Changes to a nanobody designed against a Bacillales ferric siderophore reductase C-terminal domain-containing protein

The target is a ferric siderophore reductase C-terminal domain-containing protein from Bacillales, or possibly one domain of it: MNLEQYRIEKQHGREGVPIKQLENPEVIAEVVGRYARVSDIKLESTAASLVMKRYAVMTAAAALEYYGLYEGKKDWLKEAAFHFDHFVLLEGDQMPDMDRDWKTVVFAEHLTPMVHHFSKTCKIPQRILWENIAVRMQAVFRKKAAEYPQEQLEALFIEITDPEAEWTGVDTNPFTKYLQRPESWDVIPVRETCCRLYQIKEGQEQPYCGNCPLR

The starting binder is a nanobody, numbered sequentially along its chain: EVQLVESGGGVVQPGGSLRLSCAASGFAIRYWAMYWYRQAAGIERELIASIFPNGTTNYVDSVKGRFTISRDNSENTMYLQMNSLRAEDTGLYYCASLDLLGVSPDPDEDEYWGQGTLVTVSS

In silico complex, binder last:
């Protein structure tokens, strides 16, 4: 399995922000503010939504395939860094074997604190951020359905959407609601919340994303 | 449909110059970060330059001061001006848009690459 498809790259002498710092409100404000500025986005809440939608590819989506389907063993998140200018994750130099539940590592210990602090710092509802993550995870099932056994895909989906899940780090598993099970894997569900992409493409012929509830 | 088409590659002597073009269709480049990558034989593709909607540019150290990324939004075309070319600049040059949201019917299809244009620096 190739992690580069999820925007995960080798460091090659580049430096980035250690991903553990993306839980720090001051670092979040700098990241989101820089993204808003370079992208000509007026609202920081919109920039925060889009940053999380992009970041979910290299974290949640990548982990879902690598650990959940490919059954990979390496902890590529350990000492990983986020490179703002290229919007990629730089994998750490040390990649020991993952010796814990990968869902706890990826969610309770990383993405869940990020969602909380993004929401508080950038004044964006957590539900938008959780659904941004969920749509990237749904895409893994859609795009990888032919590459893995259907029984394996179904078992993973049930595990991720389990309302009794304890690995999320929140009281109510957001993926029970936001990771929708379509009639077949190639169907794109309409999302519950707007990712706010239309706010940066106003005046374009097709400003809404393909799964936008505002279409 | 999204297309990126590079042109302007060729053979040039060390110290020479080339200007690469990336003509985009199917989306307006003014709204999106655009990138130049290069790939030498037997090596992974490497990012060399980027340009953001607000005009901010970034370069890797190996090309900084020698290469200039730019764009013409009215022509929907990105450029790479390459000066003071060296033998190690030889490779296949790609333009890319790596975060092109909301253009495809598939909301997760956000990465597009051109076919590449070959630059050969040789004496």
């Amino acid at each position: 399995m190739n992690l580069e498809q999820y925007r995960i790259e080798k460091q090659h002498g580049r430096e980035g922000v250690p991903i553990k710092q993306l839980e720090n409100p001051e670092v979040i404000a700098e990241v989101v503010g820089r993204y808003a500025r370079v992208s000509d986005i007026k609202l920081e809440s919109t920039a925060a939504s889009l940053v999380m939608k992009r970041y979910a590819v290299m974290t949640a989506a990548a982990a879902l395939e690598y650990y959940g389907l490919y059954e990979g063993k390496k902890d590529w998140l350990k000492e990983a860094a986020f490179h703002f200018d290229h919007f990629v994750l730089l994998e750490g130099d040390q990649m020991p074997d993952m010796d814990r539940d990968w869902k706890t590592v990826v969610f309770a210990e990383h993405l869940t604190p990020m969602v909380h602090h993004f929401s508080k710092t950038c004044k964006i509802p957590q539900r938008i951020l959780w659904e941004n993550i969920a749509v990237r995870m749904q895409a893994v099932f859609r795009k990888k359905a032919a590459e893995y056994p259907q029984e394996q895909l179904e078992a993973l989906f049930i595990e991720i959407t389990d309302p009794e899940a304890e690995w999320t780090g929140v009281d109510t598993n957001p993926f029970t609601k936001y990771l929708q099970r379509p009639e077949s894997w190639d169907v794109i569900p309409v999302r519950e919340t707007c990712c706010r992409l239309y706010q940066i493409k106003e005046g374009q012929e097709q400003p809404y994303c393909g799964n936008c509830p505002l279409r | 449909e999204v297309q990126l088409v590079e042109s302007g590659g060729g053979v040039v002597q060390p110290g020479g110059s080339l200007r690469l073009s990336c003509a985009a269709s199917g989306f307006a480049i003014r709204y999106w970060a655009m990138y130049w990558y290069r790939q030498a034989a037997g090596i992974e593709r490497e990012l060399i330059a980027s340009i953001f909607p607000n005009g901010t540019t970034n370069y890797v150290d190996s090309v900084k001061g020698r290469f200039t990324i730019s764009r013409d939004n009215s022509e929907n075309t990105m450029y790479l001006q390459m000066n003071s070319l060296r033998a190690e600049d030889t490779g296949l040059y790609y333009c890319a848009s790596l975060d092109l949201l909301g253009v495809s019917p598939d909301p997760d299809e956000d990465e597009y690459w051109g076919q590449g244009t070959l630059v050969t620096v040789s004496s």

Every structure here is a computed model, and every effect on binding is predicted from those models rather than measured.

1. The predicted outcome of S50N, in CDR2, is a gain in binding. The serine hardly reaches target D85, whereas the longer asparagine hydrogen-bonds to its backbone. That extra reach probably accounts for the gain, although contacts also shift in the binder's CDR3. This candidate becomes the current lead.

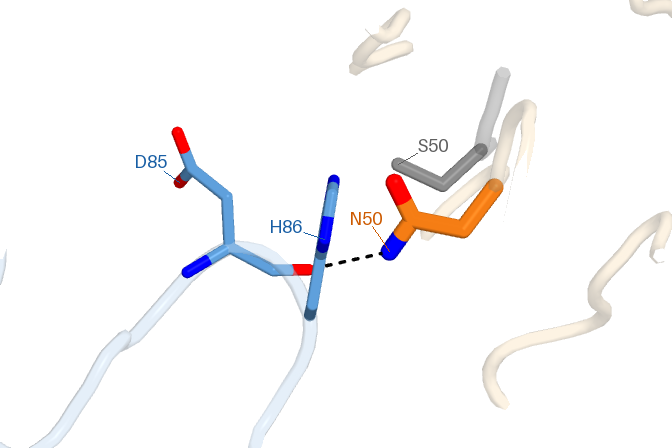
S50N beside target D85 and H86, with the old side chain in gray, the new one in orange and target residues in blue. Here and below, any dashes link polar atoms that lie close in one sampled model; the text follows the consensus of the predictions, so the two can differ.

2. With N58Y, also in CDR2, modelled binding comes out about equal to that of the current lead. Both side chains rest against target D85, and the tyrosine adds a hydrogen bond to target R34. The added bond brings no evident net benefit, and N58 stays.

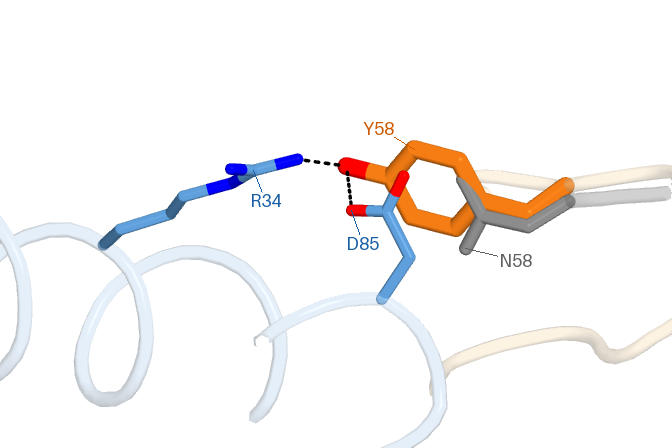
N58Y with target R34 and D85.

3. Scoring the CDR2 change N54Y suggests much poorer predicted binding. The asparagine hydrogen-bonds to the backbone of target R37 and lies against target V38, with which it also shares a main-chain hydrogen bond. The candidate cannot be placed reliably on the target, so its contacts are unknown, but a ring may be too bulky for so close an approach. N54 is retained.

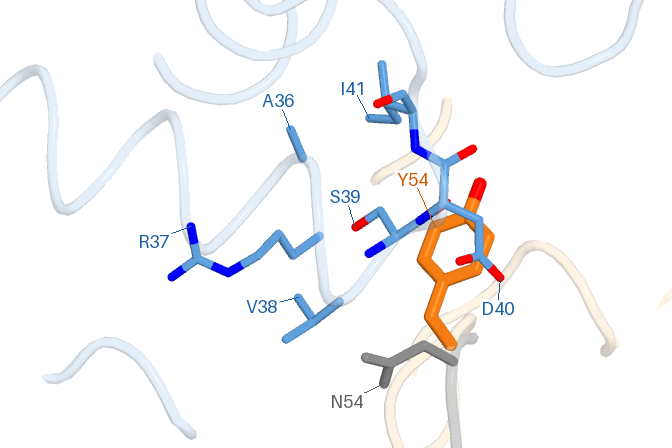
N54Y laid onto the earlier design's pose, beside target residues A36 to I41.

4. In this model, F52P in CDR2 appears to leave the nanobody far worse at binding. The phenylalanine spans target V38 and D85, while proline reaches only V38. Losing the aromatic surface is a likely cause, and proline's constrained backbone may also distort the loop. The change is dropped.

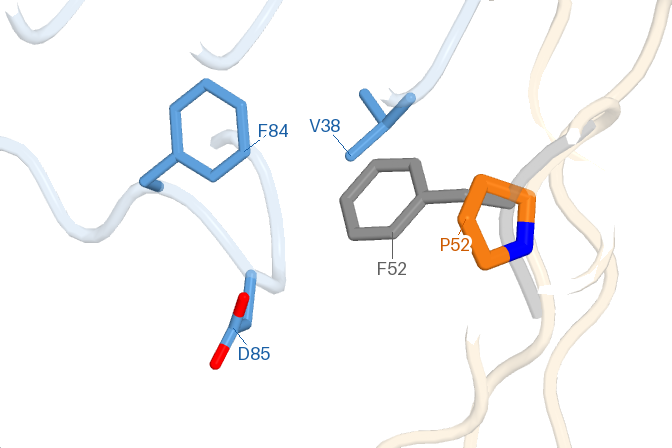
F52P with target V38, F84 and D85.

5. With N54L in place, predicted binding falls steeply. Again no trustworthy pose emerges. Leucine is close to asparagine in size, but its side chain cannot hydrogen-bond to the backbone of target R37. Taken with the tyrosine result, this suggests that the polar amide matters and that bulk alone is an incomplete explanation. The current lead stands.

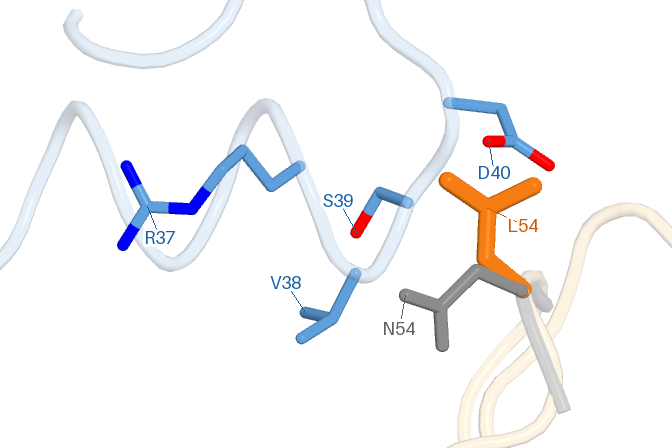
N54L laid onto the earlier design's pose, beside target R37, V38, S39 and D40.

6. The computed outcome of D106V, in CDR3, is no real change in binding. A salt bridge with target R142 gives way to a nonpolar contact with target I188. The two may be of similar worth, or the position may contribute little. D106 stays.

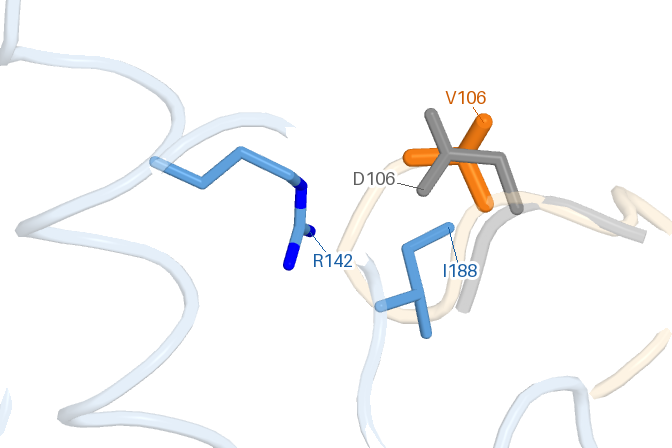
D106V with target R142 and I188.

7. With F52Y and T56P in CDR2 and S104G in CDR3, predicted binding comes out stronger than for the current lead. Y52 preserves the ring's contacts with target V38 and D85 and adds hydrogen bonds to the target backbone at F84 and D85. Binder position 56 only grazes target V38 before and after, and position 104 has no lasting contact in either form. Elsewhere, binder Y35 gains hydrogen bonds to target R7 and H86, while binder D99 loses its salt bridge with target R54. The new hydroxyl is a plausible contributor, but no change is tested alone. All three are carried forward.

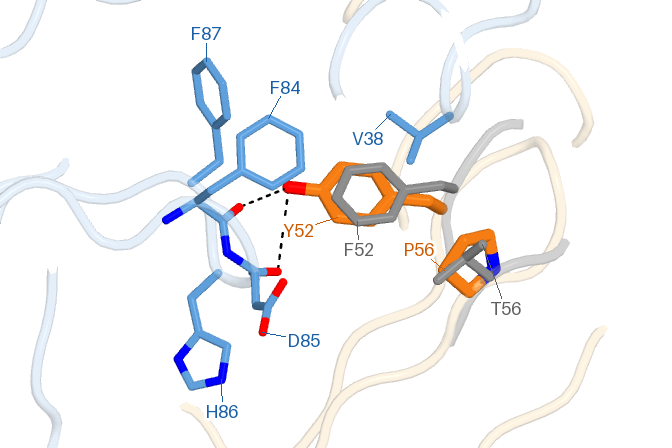
F52Y and T56P with target V38, F84, D85, H86 and F87.

8. Scoring D108V, in CDR3, gives a prediction of poorer binding. The aspartate sits against target A139, R142 and K143 and forms a salt bridge with R142. Valine keeps only a glancing contact with K143, and neighbouring binder P107 loses its backbone hydrogen bond to target R136. This basic stretch of helix seems to prefer an acidic partner, and D108 is kept.

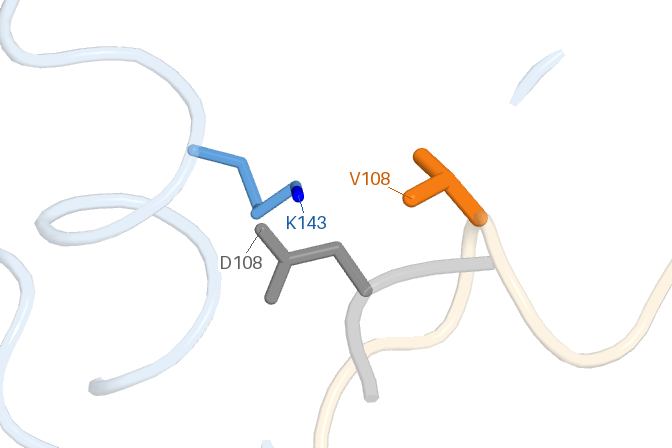
D108V with target K143, the old binder laid onto the new pose.

9. In this model, the CDR3 change V103L appears to leave the nanobody much worse at binding. Both residues touch target L197, so the local contact does not explain the loss. Farther away, binder Y35 loses its hydrogen bonds to target R7 and H86, and binder Y37 its bond to target E9. The longer side chain may nudge the nanobody out of position. V103 remains.

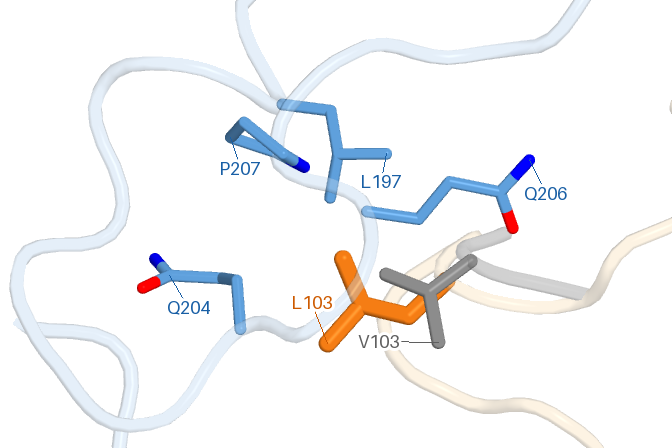
V103L with target L197, Q204, Q206 and P207.

10. With L101F in place in CDR3, computed binding falls. Leucine lies against target I41 and I200, and phenylalanine keeps both while extending to target S39 and K201. The wider contact does not help, perhaps because a rigid ring fits between the isoleucines less well than an aliphatic chain. A salt bridge from binder E44 to target K10 also disappears. The change is set aside.

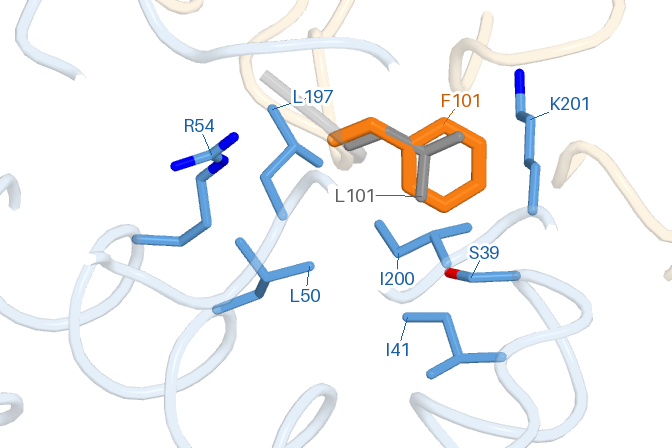
L101F among target residues including S39, I41, I200 and K201.

11. The predicted outcome of N50S and N58Y in CDR2, together with E109W in CDR3, is a large loss of binding. Binder positions 50 and 58 both give up hydrogen bonds to the backbone of target D85. The tryptophan touches target K143 but cannot replace the glutamate's salt bridge to it, and binder Y35 loses its contact with target H86. The combined loss of polar pairing is a likely cause, though the blame cannot be divided among the changes. None is kept.

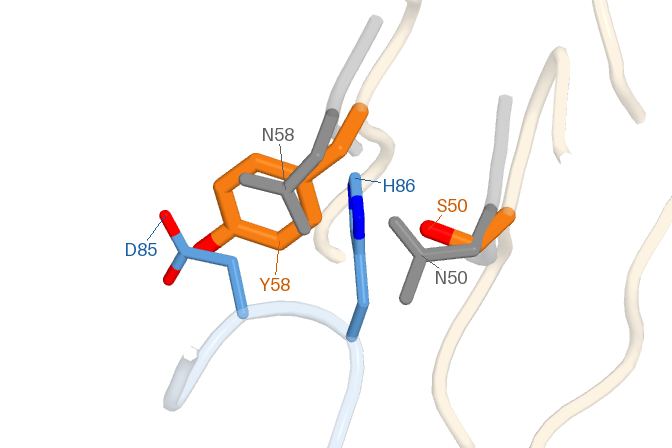
N58Y and N50S with target D85 and H86.

12. With P107I, in CDR3, modelled binding comes out far weaker than for the current lead. Proline nestles against target I188 and G210 while its backbone hydrogen-bonds to target R136. Isoleucine leaves these partners for target Y6 and V57, which suggests that the proline ring holds the loop in a shape suited to its original site. P107 stays.

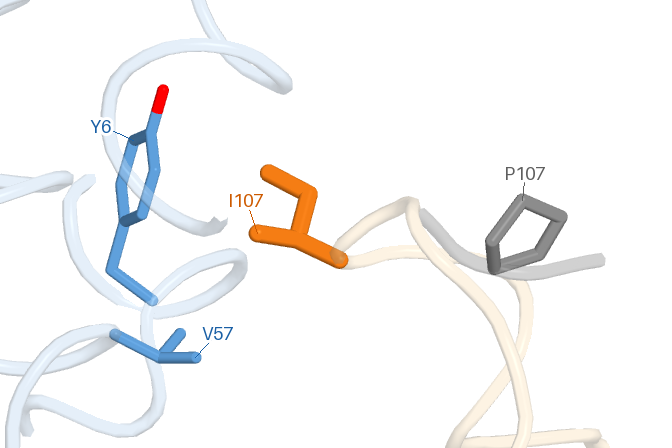
P107I with target Y6 and V57, the old binder laid onto the new pose.

13. Scoring Y52F in CDR2 with L100I and P107I in CDR3 suggests poorer predicted binding. Lacking the hydroxyl, F52 loses the hydrogen bonds to the backbone of target F84 and D85. I100 stays on target Y35 and reaches target F87, but loses a backbone hydrogen bond to target R54. I107 again moves to target Y6 and V57, and the overall pose shifts. The loss is milder than with P107I alone, so the other changes may partly compensate in this pose, though their effects cannot be separated. The current lead is unchanged.

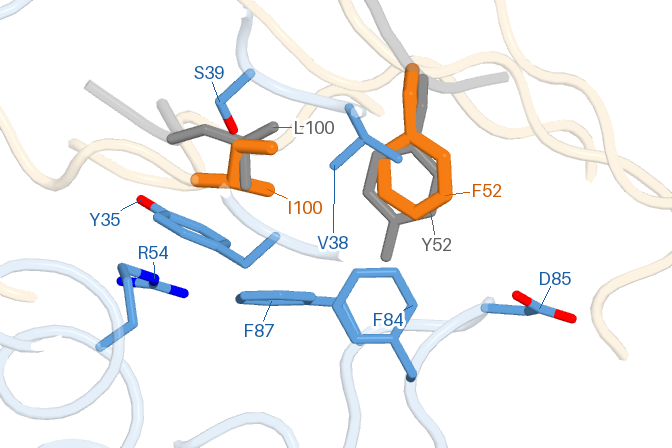
Y52F and L100I among target residues including Y35, V38, R54, F84, D85 and F87.

14. In this model, L101K appears to leave the nanobody far worse at binding. Lysine retains the contact with target I41 but loses target I200, and binder Y35 and N58 lose hydrogen bonds elsewhere. A positive charge probably sits badly on this nonpolar patch near target R54, which would fit the smaller penalty for the uncharged phenylalanine. L101 is retained.

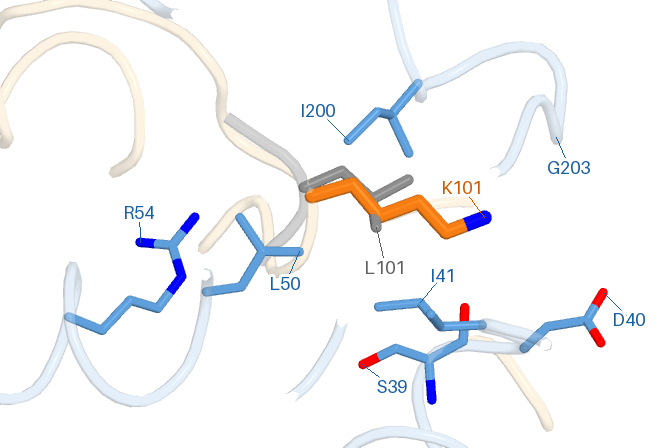
L101K among target residues including I41, L50, R54 and I200.

15. With A33L in place in CDR1, predicted binding rises. Alanine makes no consistent contact, whereas leucine reaches the ring of target F87. Covering this hydrophobic surface seems to outweigh a lost packing contact between binder D110 and target R54. The candidate becomes the current lead.

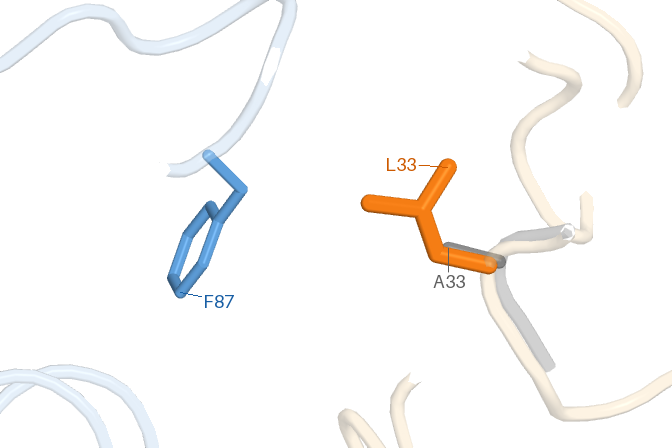
A33L with target F87.

16. The expected outcome of Y35F, in the binder's CDR1, is no real change in binding. Phenylalanine still lies against target R7, but gives up the hydrogen bond to it and the contacts with target H86, including the backbone bond. These hydrogen bonds also vanish in several poorer candidates, and this result suggests that their loss alone does not explain those outcomes. The current lead keeps its tyrosine.

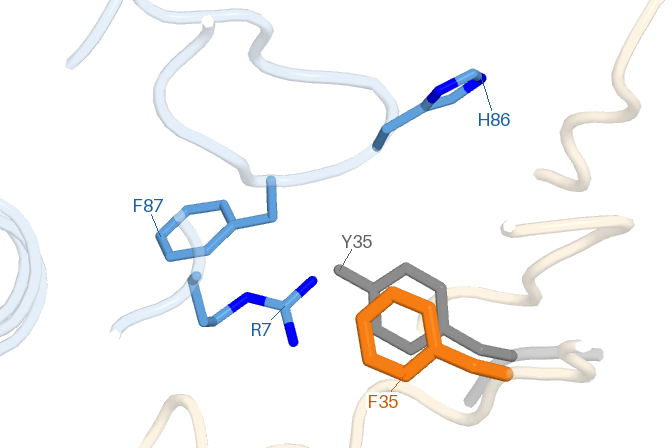
Binder Y35F with target R7, H86 and F87.

17. With P107M, computed binding comes out much weaker than for the current lead. Like isoleucine, methionine abandons target R136, I188 and G210 for target Y6 and V57. Adjacent binder D108 also loses its contact with target A139 and its salt bridge with target R142. A branched and a flexible side chain fare alike, which strengthens the inference that proline's geometry matters. The change is discarded.

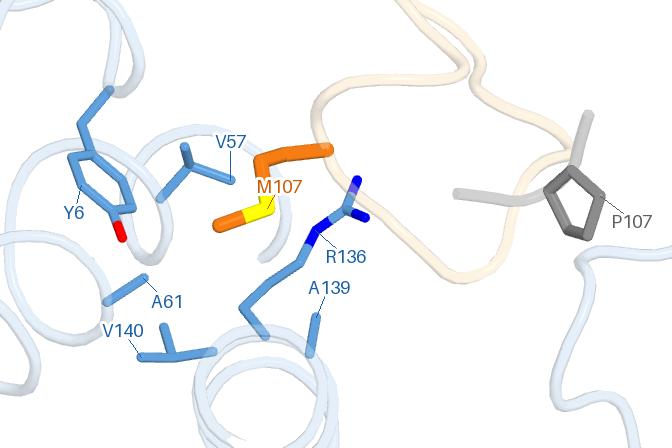
P107M among target residues including Y6, V57, R136 and A139, the old binder laid onto the new pose.

The best design overall is candidate 15, which carries A33L, S50N, F52Y, T56P and S104G and is predicted to bind far better than the starting nanobody: EVQLVESGGGVVQPGGSLRLSCAASGFAIRYWLMYWYRQAAGIERELIANIYPNGPTNYVDSVKGRFTISRDNSENTMYLQMNSLRAEDTGLYYCASLDLLGVGPDPDEDEYWGQGTLVTVSS

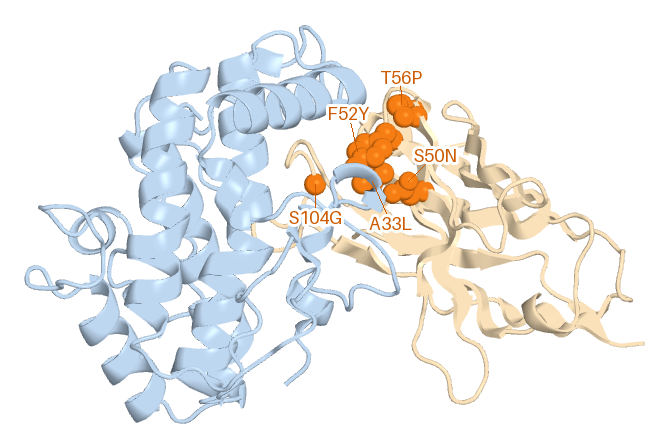
The final complex, with the target in pale blue, the binder in pale orange and the side chains that differ from the start as orange spheres.

Against this target, the predictions favor a CDR2 that hydrogen-bonds to exposed backbone. Binder N50 does so at target D85, and binder N54 at target R37 and V38. Binder position 52 suits an aromatic ring across target V38 and D85, possibly best as tyrosine, although the hydroxyl is never tested alone. In CDR1, the models favor a hydrophobic residue at position 33 long enough to reach target F87, and accept either tyrosine or phenylalanine at position 35.

In CDR3, the predictions favor aliphatic side chains of the original size, with L101 against target I41 and I200 and V103 against target L197. They also favor proline at position 107, followed by an acidic residue at 108 to meet target R142. Binder E109, D110 and E111 extend this pairing with the target's basic residues, though none is changed on its own.

The changes to avoid, as modelled, are replacing the binder's N54 or P107 with large side chains, putting proline at 52, removing the charge at 108, enlarging 101 or 103, and placing a positive charge at 101. An added contact is no guarantee of a predicted gain, and seems most useful where a short side chain can be lengthened toward the target without displacing the surrounding loops.